# A Nanobody Against a *Streptomyces* Arylamine N-Acetyltransferase

## The target and its site

The target is an arylamine N-acetyltransferase family protein from *Streptomyces*; the chain used may be one domain of it. Enzymes of this family transfer an acetyl group from acetyl-coenzyme A to arylamines. The binder is a nanobody, a single antibody domain that recognizes its target mainly through three loops, CDR1 to CDR3. Every structure and every outcome below is a model's reading of the interface; none was measured at the bench.

Target sequence: MTGEFVWGGGDLDFDAYLARIGVGGTVRPDLATLRAVHRGHVAAFPFENLEILLGRPVLLDVKALQDKMVAQRRGGYCYEQNLLFAAVLERIGFSFTGIGARIRMGSDKLRPVTHMALKVEADGEQWLCDVGFGGEGLLEPLPFRDGIQAGQGGWTFGIERESQDVRVLRSLHPEGWFDLYAFGPAPTGCCPPSP

Starting binder sequence: QVQLVESGGGSVQAGGSLRLSCAASGTISSIEEMGWFRQAPGKEREGVAALLTRGTAKYYADSVKGRFTVSLDNAKNTVYLQMNSLKPEDTALYYCAASIELLFGTVDEEDYDYWGQGTQVTVSA

This is the structural model for those sequences.
């Protein structure tokens, strides 16, 4: 497969976004910039899902996201946050892909893919980025490696491989590891139309 | 369940344009991503373009970038593929596909849950 997603970075008021998250200086598609933007984004934009709870349309184009979150200083839910962040990463020049994720929050119940994260290349490695988890989420990029454990802002996060293609983001609680979300294909189970 | 019906195929001279439509019906509120695939004679089916149904993010294969545009009309539940500057190598059977999950433009056809029957596009030199 050879192709690419277009994330809408050309529609950003990039300087306004950087000012809103408190990031100054030269930005480059390197790990230092990725960390600064990830932390700045999480600090500036609270999780907010009121339109979802009220059953209202949520506008996900980059201009609408920027107007709501940057200009009007509101927060957003997972897609709003990560789609705005993706547009910013595109504008800076990062190479990355989207990841669909299934929420767990401590449950083994298989759920649909209704959360997203990003897998970003920086400094010769791959990083899990997620600025839109509505709870104890990542403050900064986490190395995308099986068995990684890293502290961020008083939390410890890790990635654990559950099967050949399924990984889980976890946080460490006093009672042990707590699954936040899984990414990778669902187990074969219900009546797919193909072999 | 979801039904997908393609239309708009036909014959056109090189350099011409066609617009394909894919009308979706059924339980379409569950669809997170829709896309277009094509299969030329004697070749494997390949991904062409896709979009997230709940945003403006779009995917294009390198071979069509700048010439094809994918779009969604939510009011009509219809995905379009605008094909400009057509070349003979664009000749193929074009299929619409939909997924209940975010795929971010993967070309793995096993990941798409619903498929149309296809519409033929023929581009003559």
């Amino acid at each position: 497969m050879t192709g690419e997603f277009v994330w809408g970075g050309g529609d950003l008021d990039f300087d306004a976004y950087l000012a809103r998250i408190g990031v100054g200086g030269t930005v480059r598609p390197d790990l230092a910039t990725l960390r600064a933007v990830h932390r700045g984004h999480v600090a500036a934009f609270p999780f907010e899902n009121l339109e979802i709870l009220l059953g209202r349309p949520v506008l996900l184009d980059v201009k609408a996201l920027q107007d709501k979150m940057v200009a009007q200083r509101r927060g957003g839910y997972c897609y709003e946050q990560n789609l705005l962040f993706a547009a910013v990463l595109e504008r800076i020049g990062f190479s990355f892909t989207g990841i669909g994720a299934r929420i767990r929050m401590g449950s083994d119940k298989l759920r649909p893919v209704t959360h997203m994260a990003l897998k970003v290349e920086a400094d010769g490695e791959q990083w899990l980025c997620d600025v839109g988890f509505g709870g104890e989420g990542l403050l900064e990029p986490l190395p995308f490696r099986d068995g990684i454990q890293a502290g961020q802002g008083g939390w410890t996060f890790g990635i654990e491989r559950e099967s050949q293609d399924v990984r889980v983001l976890r946080s460490l609680h006093p009672e042990g590891w707590f699954d936040l979300y899984a990414f990778g294909p669902a187990p074969t189970g219900c009546c797919p139309p193909s072999p | 369940q979801v039904q997908l019906v393609e239309s708009g195929g036909g014959s056109v001279q090189a350099g011409g344009s066609l617009r394909l439509s894919c009308a979706a019906s059924g339980t379409i509120s569950s669809i997170e991503e829709m896309g277009w695939f094509r299969q030329a004679p004697g070749k494997e089916r390949e991904g062409v373009a896709a979009l997230l149904t709940r945003g403006t993010a779009k995917y294009y294969a390198d071979s069509v970038k700048g010439r094809f545009t994918v779009s969604l009309d939510n009011a009509k539940n219809t995905v379009y593929l605008q094909m400009n500057s057509l070349k003979p190598e664009d000749t193929a059977l074009y299929y619409c596909a939909a997924s209940i999950e975010l795929l971010f433009g993967t070309v793995d056809e096993e990941d798409y849950d619903y498929w149309g029957q296809g519409t033929q596009v023929t581009v003559s030199a």

Residues are numbered sequentially along each chain, not by an antibody scheme.

The site is built around the target's N-terminal segment. The strand Gly3 to Val6 offers backbone groups for pairing, and Phe5 and Trp7 add aromatic surface. Nearby lie Tyr79 and Leu83 on a helix, the strand Gly98 to Gly100, and Met116. Polar features lie among these: acidic Glu4 and Asp61, and basic Arg102.

In the starting model, the binder's CDR2 and the framework just after it ran along the N-terminal strand. Lys58 and Tyr60 formed backbone hydrogen bonds with Val6 and Glu4, Tyr59 covered Gly3 to Phe5, and Lys65 formed a salt bridge with Glu4. From CDR3, Phe104 entered the hydrophobic patch and Glu101 paired with Arg102.

## Trial 1: Y59R/F104W

After Y59R/F104W, the binder was predicted to show a large loss in affinity relative to the running best, here the starting design, which stayed in place. Tyr59 had lain over target Gly3, Glu4 and Phe5, while Phe104 had touched Phe5, Trp7, Gly98, Ile99 and Met116. The variant's complex could not be placed reliably, so it offered no new contacts to compare. Arginine may have suited position 59 poorly because it replaces an aromatic ring with a charged chain, but the two substitutions were not separated.

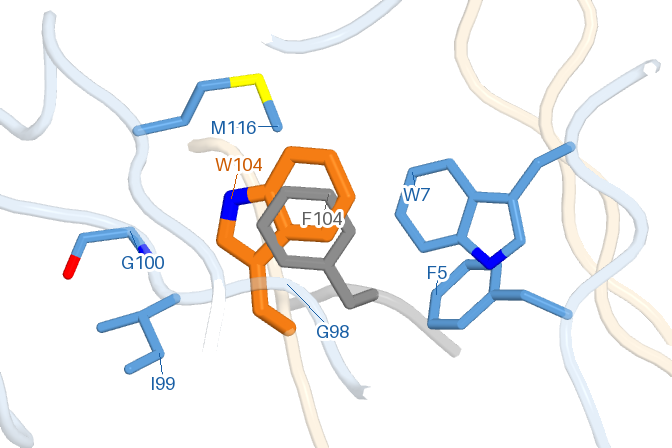
Close-up of F104W, with the old side chain gray, the new one orange, and target residues Phe5, Trp7, Gly98, Ile99, Gly100 and Met116 blue. These views use one predicted model apiece and draw its polar contacts as dashes; the description keeps to bonds found in a majority of the models.

## Trial 2: A57L/G105T

The A57L/G105T variant was expected to bind the target more tightly than the running best, and both substitutions were carried forward. In CDR2, Leu57 rested on target Phe5 and Trp7, as Ala57 had, but with a larger nonpolar side chain, which may have helped. In CDR3, Thr105 made only glancing contact with Phe5 and Gly98. Elsewhere, binder Arg54 left Tyr79 and formed hydrogen bonds with the backbones of Val58 and Leu60, and the side chain of Thr56 bonded to the backbone of Val62. The Glu101–Arg102 salt bridge disappeared. The pair's shares of the gain remained unresolved.

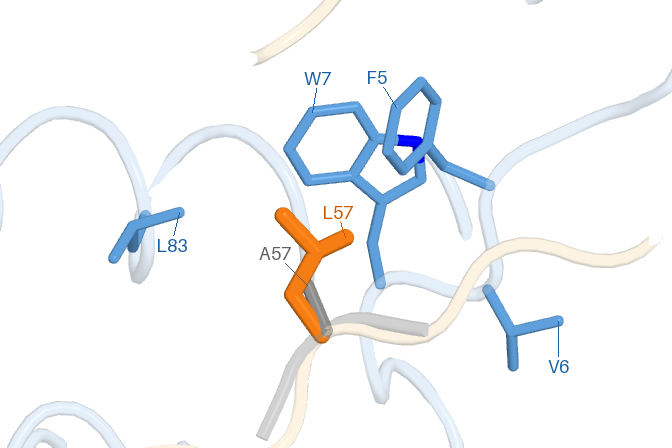
Close-up of A57L beside target residues Phe5, Val6, Trp7 and Leu83.

## Trial 3: R54G/T56S/E101R

The R54G/T56S/E101R variant's predicted affinity decreased by a wide margin, and the running best was kept. Before the change, CDR2 residues Arg54 and Thr56 had hydrogen-bonded to the target's Val58, Leu60 and Val62, and Glu101 in CDR3 had only grazed Pro112 and Val113. No dependable arrangement emerged for the variant. The contacts therefore do not explain the drop, nor show which substitution mattered.

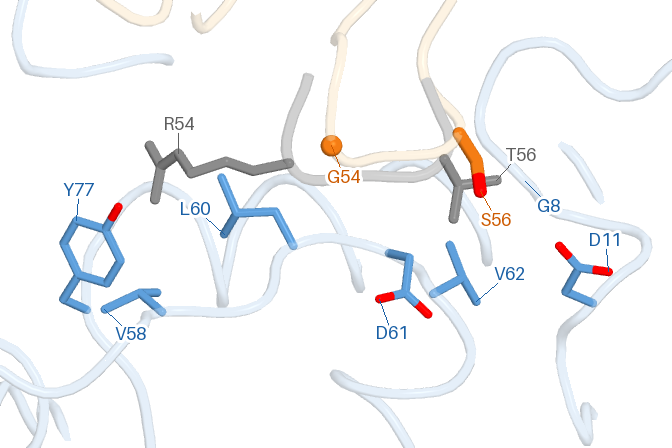
Close-up of T56S and R54G, with target residues Gly8, Asp11, Val58, Leu60, Asp61, Val62 and Tyr77.

## Trial 4: T56S/K58R/L102P

With T56S/K58R/L102P in the sequence, computed affinity was higher, and the variant became the running best. Ser56 kept the side-chain hydrogen bond to the backbone of target Val62 and lay against Asp61; retaining the hydroxyl may be why this swap was tolerated. Arg58 preserved the backbone pairing with Val6, and Pro102 still touched Tyr79. Nearby, the side chain of Arg54 exchanged its bond to the Val58 backbone for one to Tyr77, and Glu101 again paired with Arg102. No single substitution can be credited.

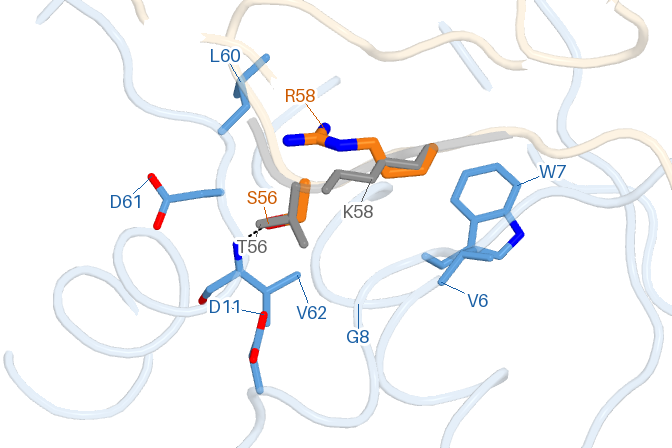
Close-up of T56S and K58R near target residues Val6, Trp7, Gly8, Asp11, Leu60, Asp61 and Val62.

## Trial 5: S56V/E110K/D111F

Against the running best, the S56V/E110K/D111F variant lost heavily on predicted affinity and was set aside. Val56 still touched target Asp61 but gave up the hydrogen bond to the Val62 backbone, as expected of a side chain without a hydroxyl. That loss may have contributed. In CDR3, position 110 had no lasting contact before or after, whereas Phe111 reached Pro185, which Asp111 had not. The three effects cannot be separated.

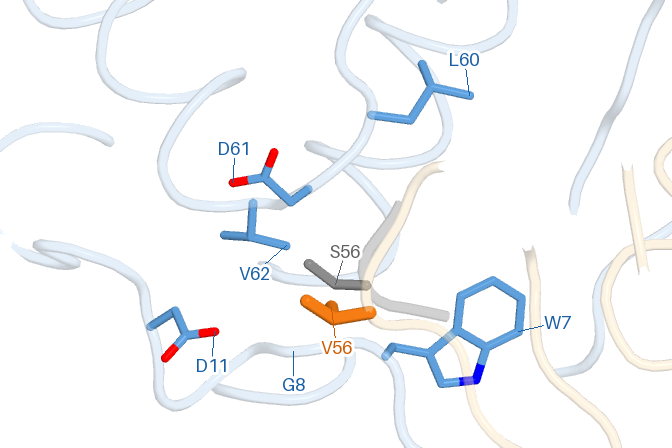
Close-up of S56V, with target residues Trp7, Gly8, Asp11, Leu60, Asp61 and Val62.

## Trial 6: G55E/D108R

After G55E/D108R, the binder was predicted to show a large loss in affinity relative to the running best, which was retained. Gly55 in CDR2 had only brushed target Leu60 and Asp61; Glu55 lay on Leu60 and Leu83. Meanwhile, Arg54 lost its contacts with Leu60 and its hydrogen bond to Tyr77, perhaps crowded out by the larger neighbor. Binder Leu52 and Leu57 gained contacts with Phe5 and Leu83, respectively, without rescuing the prediction. Position 108 in CDR3 made no stable contact with either residue, though its share in the loss is untested.

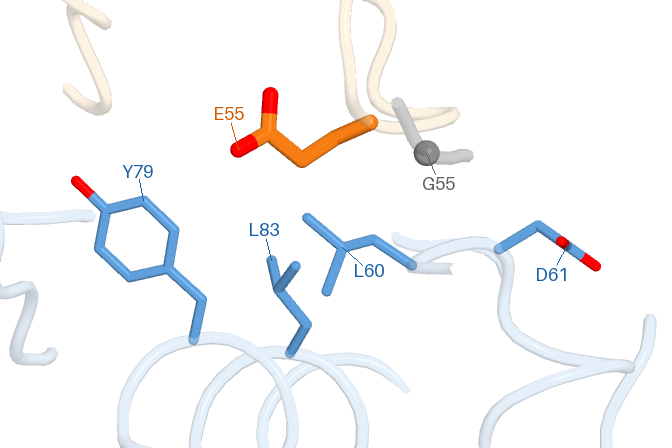
Close-up of G55E around target residues Leu60, Asp61, Tyr79 and Leu83.

## Trial 7: E33T/T53V/R54G

The E33T/T53V/R54G variant was expected to bind the target more tightly than the running best, and it took that place. Position 33 in CDR1 and position 53 in CDR2 had no stable target contact before or after. Gly54 gave up the arginine side chain's contacts with Leu60 and Tyr77 but kept backbone hydrogen bonding to Leu60 and extended it to Asp61. Removing a long, charged side chain may have eased the fit there. Ser56 also gained contact with Val62, Leu103 with Phe5, and Thr105 with Gly100, while Phe104 lost a backbone bond with Gly98. Which substitution drove the gain is unknown.

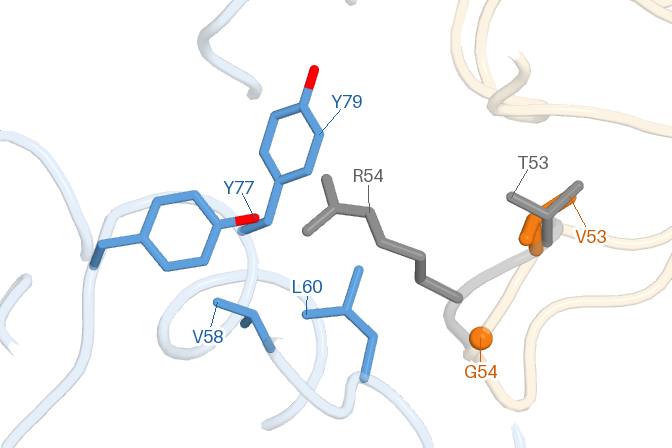
Close-up of R54G and T53V, with target residues Val58, Leu60, Tyr77 and Tyr79.

## Trial 8: E101R/T106S

The E101R/T106S variant's predicted affinity was maintained, and the running best stayed unchanged. Glu101 had formed a salt bridge with target Arg102 and touched Val113; Arg101, carrying the same charge as Arg102, held neither contact. Position 106, also in CDR3, was without a lasting contact throughout. Pro102 and Phe104 lost some contacts too. The tie suggests that the salt bridge added little net benefit in this setting.

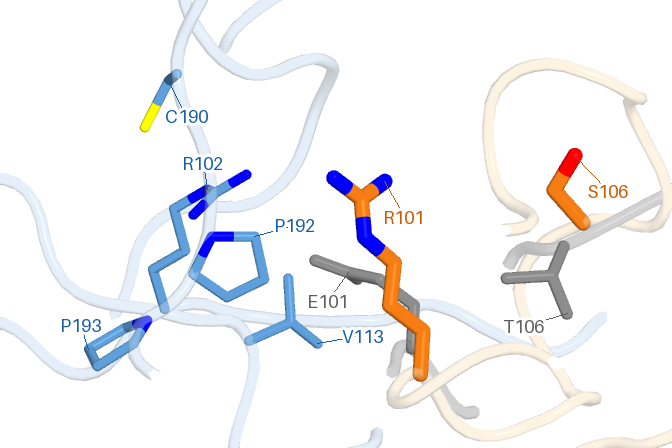
Close-up of E101R and T106S near target residues Arg102, Val113, Cys190, Pro192 and Pro193.

## Trial 9: L57A/R58K/P102L

With L57A/R58K/P102L in the sequence, computed affinity was about unchanged, and the running best was kept. These substitutions restored the starting residues at three positions. Ala57 held target Trp7 but lost Phe5, Lys58 preserved the backbone bond with Val6, and Leu102 kept Tyr79 while exchanging Val113 for Leu60. Phe104 gained Trp7, and Thr105 moved from Gly100 to Gly98 and Ile99. Lysine and arginine probably interchange easily here because both are positively charged and the backbone makes the bond.

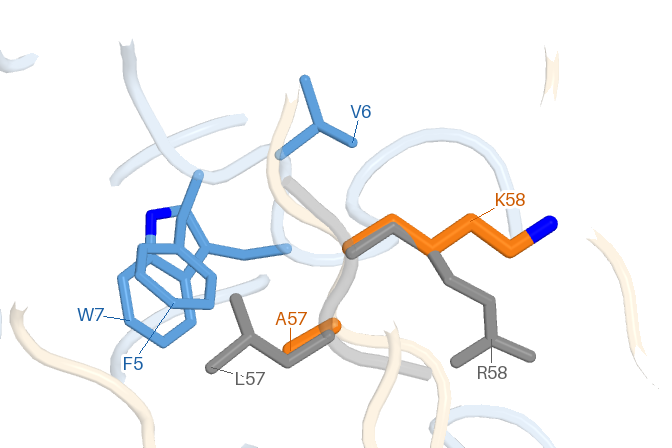
Close-up of L57A and R58K beside target residues Phe5, Val6 and Trp7.

## Trial 10: Y59H/E101D/F104Y

Against the running best, the Y59H/E101D/F104Y variant lost on predicted affinity by a wide margin and was not adopted. Tyr59 had covered target Met1, Gly3, Glu4 and Phe5, with its side chain hydrogen-bonded to the Gly3 backbone. Glu101 had paired with Arg102, and Phe104 had nestled among Tyr79, Gly98, Ile99, Gly100 and Met116. The new complex had no trustworthy placement. Tyrosine at 104 may have been unfavorable because it brings a polar hydroxyl to a mostly nonpolar patch, but the trial does not isolate it.

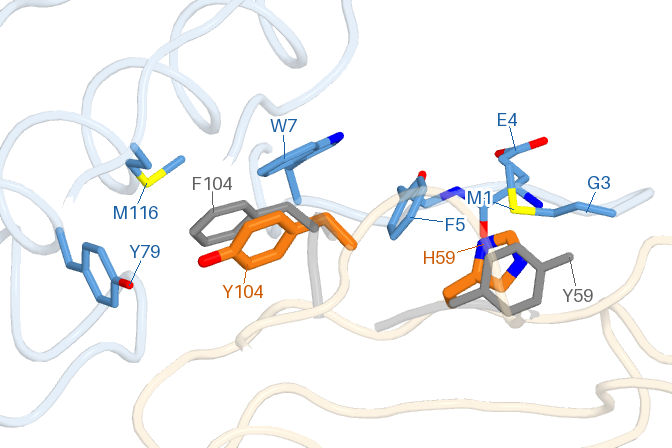
Close-up of F104Y and Y59H, with the variant laid onto the earlier design's pose and target residues Met1, Gly3, Glu4, Phe5, Trp7, Tyr79 and Met116 shown.

## Trial 11: T106S/D108E

After T106S/D108E, the binder was predicted to show rough parity in affinity with the running best, which remained in place. Neither threonine nor serine at position 106 made a stable contact. Asp108 had only skimmed target Met1, and Glu108 lost even that. Both swaps preserve the character of the side chain, a hydroxyl in one case and a negative charge in the other, which may explain the small effect.

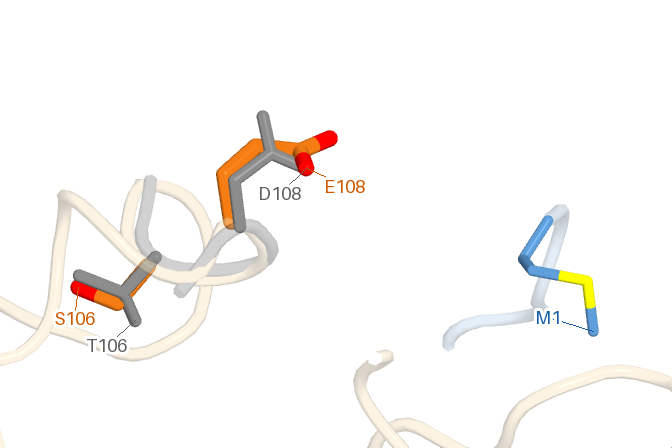
Close-up of D108E and T106S with target residue Met1.

## Trial 12: P102F/F104L

The P102F/F104L variant was expected to bind the target less tightly than the running best, so it was not carried forward. Phe102 stayed on target Tyr79 but lost Val113. Leu104 kept Gly98 and Met116 but lost Tyr79, Ile99 and Gly100, perhaps because leucine is smaller and lacks an aromatic ring. Leu103 and Thr105 also lost their contacts with Phe5 and Gly100, while Leu52 gained Leu60. The loss belongs to the pair.

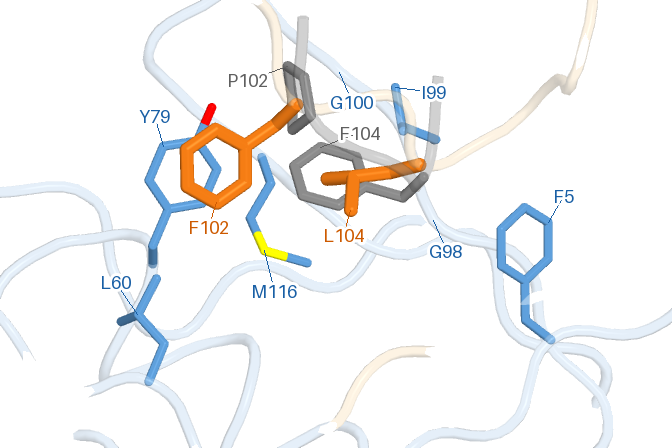
Close-up of F104L and P102F, with target residues Phe5, Leu60, Tyr79, Gly98, Ile99, Gly100 and Met116.

## Trial 13: G54V/Y59F/E101Q

The G54V/Y59F/E101Q variant's predicted affinity decreased sharply, leaving the running best in place. Val54 touched target Leu60 but lost the backbone hydrogen bonds to Leu60 and Asp61. Phe59 still covered Gly3, Glu4 and Phe5, yet lost Met1 and the bond to the Gly3 backbone, consistent with its missing hydroxyl. Gln101 replaced the salt bridge to Arg102 with a side-chain hydrogen bond to the Val113 backbone. The damage cannot be divided among the three.

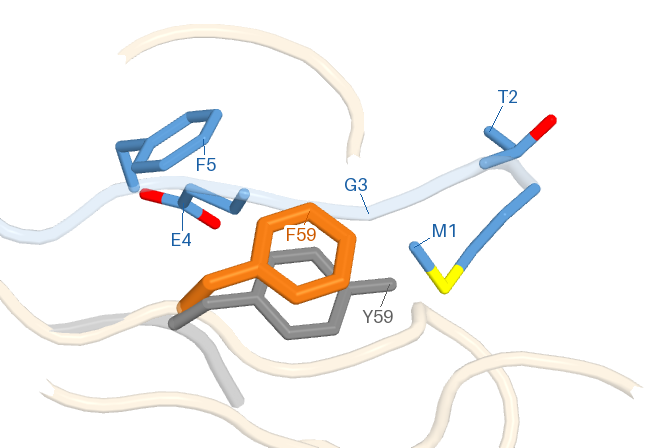
Close-up of Y59F beside target residues Met1, Thr2, Gly3, Glu4 and Phe5.

## Trial 14: S56R/L57K/F104V

With S56R/L57K/F104V in the sequence, computed affinity was far lower, and the running best was kept. Ser56 had contacted target Asp61 and Val62, Leu57 had rested on Phe5 and Trp7, and Phe104 had filled the patch around Ile99 and Met116. The variant gave no reliable pose. A charged lysine facing Phe5 and Trp7 may have been a poor match, though the other changes could equally have contributed.

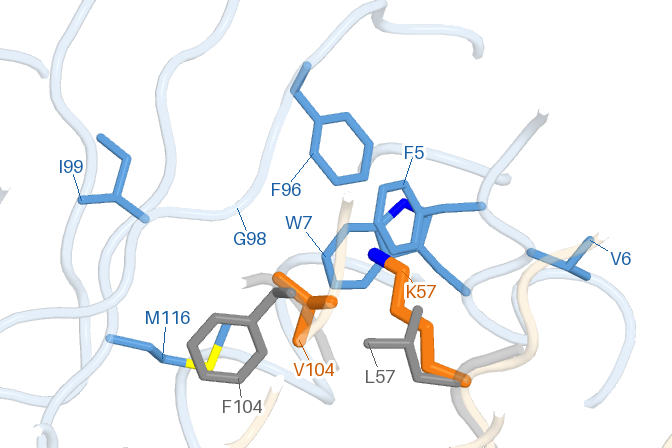
Close-up of F104V and L57K, with the variant laid onto the earlier design's pose and target residues Phe5, Val6, Trp7, Phe96, Gly98, Ile99 and Met116 shown.

## Trial 15: S56A/Y59R/T105V

Against the running best, the S56A/Y59R/T105V variant lost by a wide margin on predicted affinity and was rejected. The earlier side chains of Ser56 and Tyr59 had hydrogen-bonded to the backbones of target Val62 and Gly3, respectively, and Thr105 had touched Gly100. The new interface could not be resolved with confidence. Alanine cannot replace serine's hydrogen bond, which may be part of the cost, but the substitutions were tested only together.

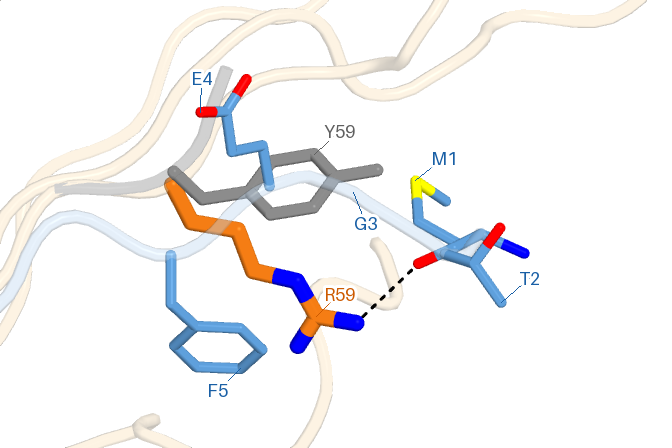
Close-up of Y59R near target residues Met1, Thr2, Gly3, Glu4 and Phe5.

## Trial 16: G55H/Y59H

After G55H/Y59H, the binder was predicted to show a large loss in affinity relative to the running best, which again stood. Gly55 had only skimmed target Leu60 and Asp61, whereas Tyr59 had covered the N-terminal strand and bonded to Gly3. The variant's pose was too uncertain to interpret. Histidine may have been too bulky where glycine had fitted, but the change at 59 is an equally possible cause.

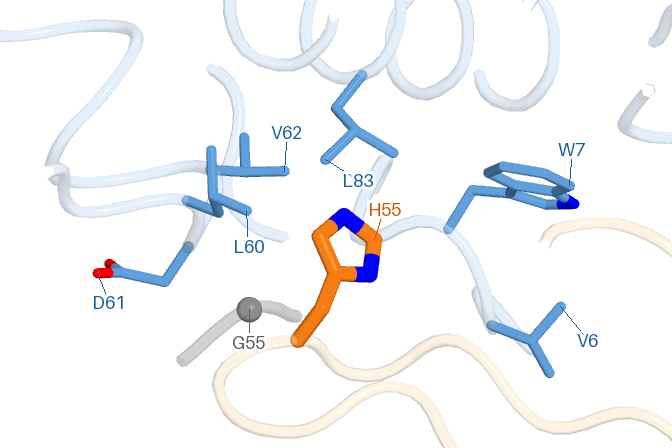
Close-up of G55H, with target residues Val6, Trp7, Leu60, Asp61, Val62 and Leu83.

## The final design

The overall best was the E33T/T53V/R54G variant, which also carried T56S, A57L, K58R, L102P and G105T. It was predicted to bind far more tightly than the starting design, through a confidently modelled interface.

Final binder sequence: QVQLVESGGGSVQAGGSLRLSCAASGTISSIETMGWFRQAPGKEREGVAALLVGGSLRYYADSVKGRFTVSLDNAKNTVYLQMNSLKPEDTALYYCAASIEPLFTTVDEEDYDYWGQGTQVTVSA

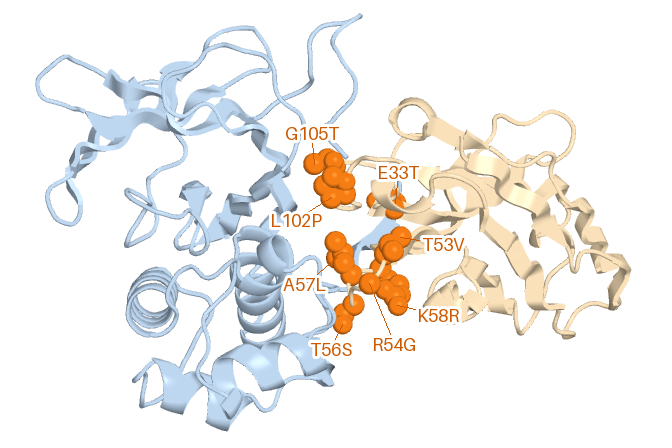
The whole final complex, with the target pale blue, the binder pale orange, and the side chains that differ from the start shown as orange spheres.

## What this target wants from a binder

The predictions favor a CDR2 that runs along the target's N-terminal strand. Tyrosine is the best-supported choice at 59, where it covers Met1 to Phe5 and bonds to the Gly3 backbone. Arginine, histidine and phenylalanine there all accompanied large losses, although never alone. Position 56 favors a small side chain with a hydroxyl: serine appeared in the best design, while valine, arginine and alanine came with large losses, again in combinations.

Glycine is favored at 54 and 55. Valine at 54, and glutamate or histidine at 55, appeared only in much weaker variants. Even so, R54G accompanied both a large loss and a gain, so its value may depend on its partners. Position 57 should stay nonpolar; leucine and alanine look similar, while lysine is doubtful. Either lysine or arginine serves at 58, where the backbone makes the key bond.

In CDR3, phenylalanine at 104 is the favored anchor for the patch formed by Tyr79, Gly98 to Gly100 and Met116. Tryptophan, tyrosine, leucine and valine all coincided with losses. Proline and leucine both appear workable at 102. The salt bridge from Glu101 to Arg102 looks helpful at most, since a variant without it tied. Positions 106 and 108 tolerated conservative changes.

The choices to avoid, on these predictions, are charge facing Phe5 and Trp7, bulk at the CDR2 glycines, and loss of the side-chain hydrogen bonds at 56 and 59.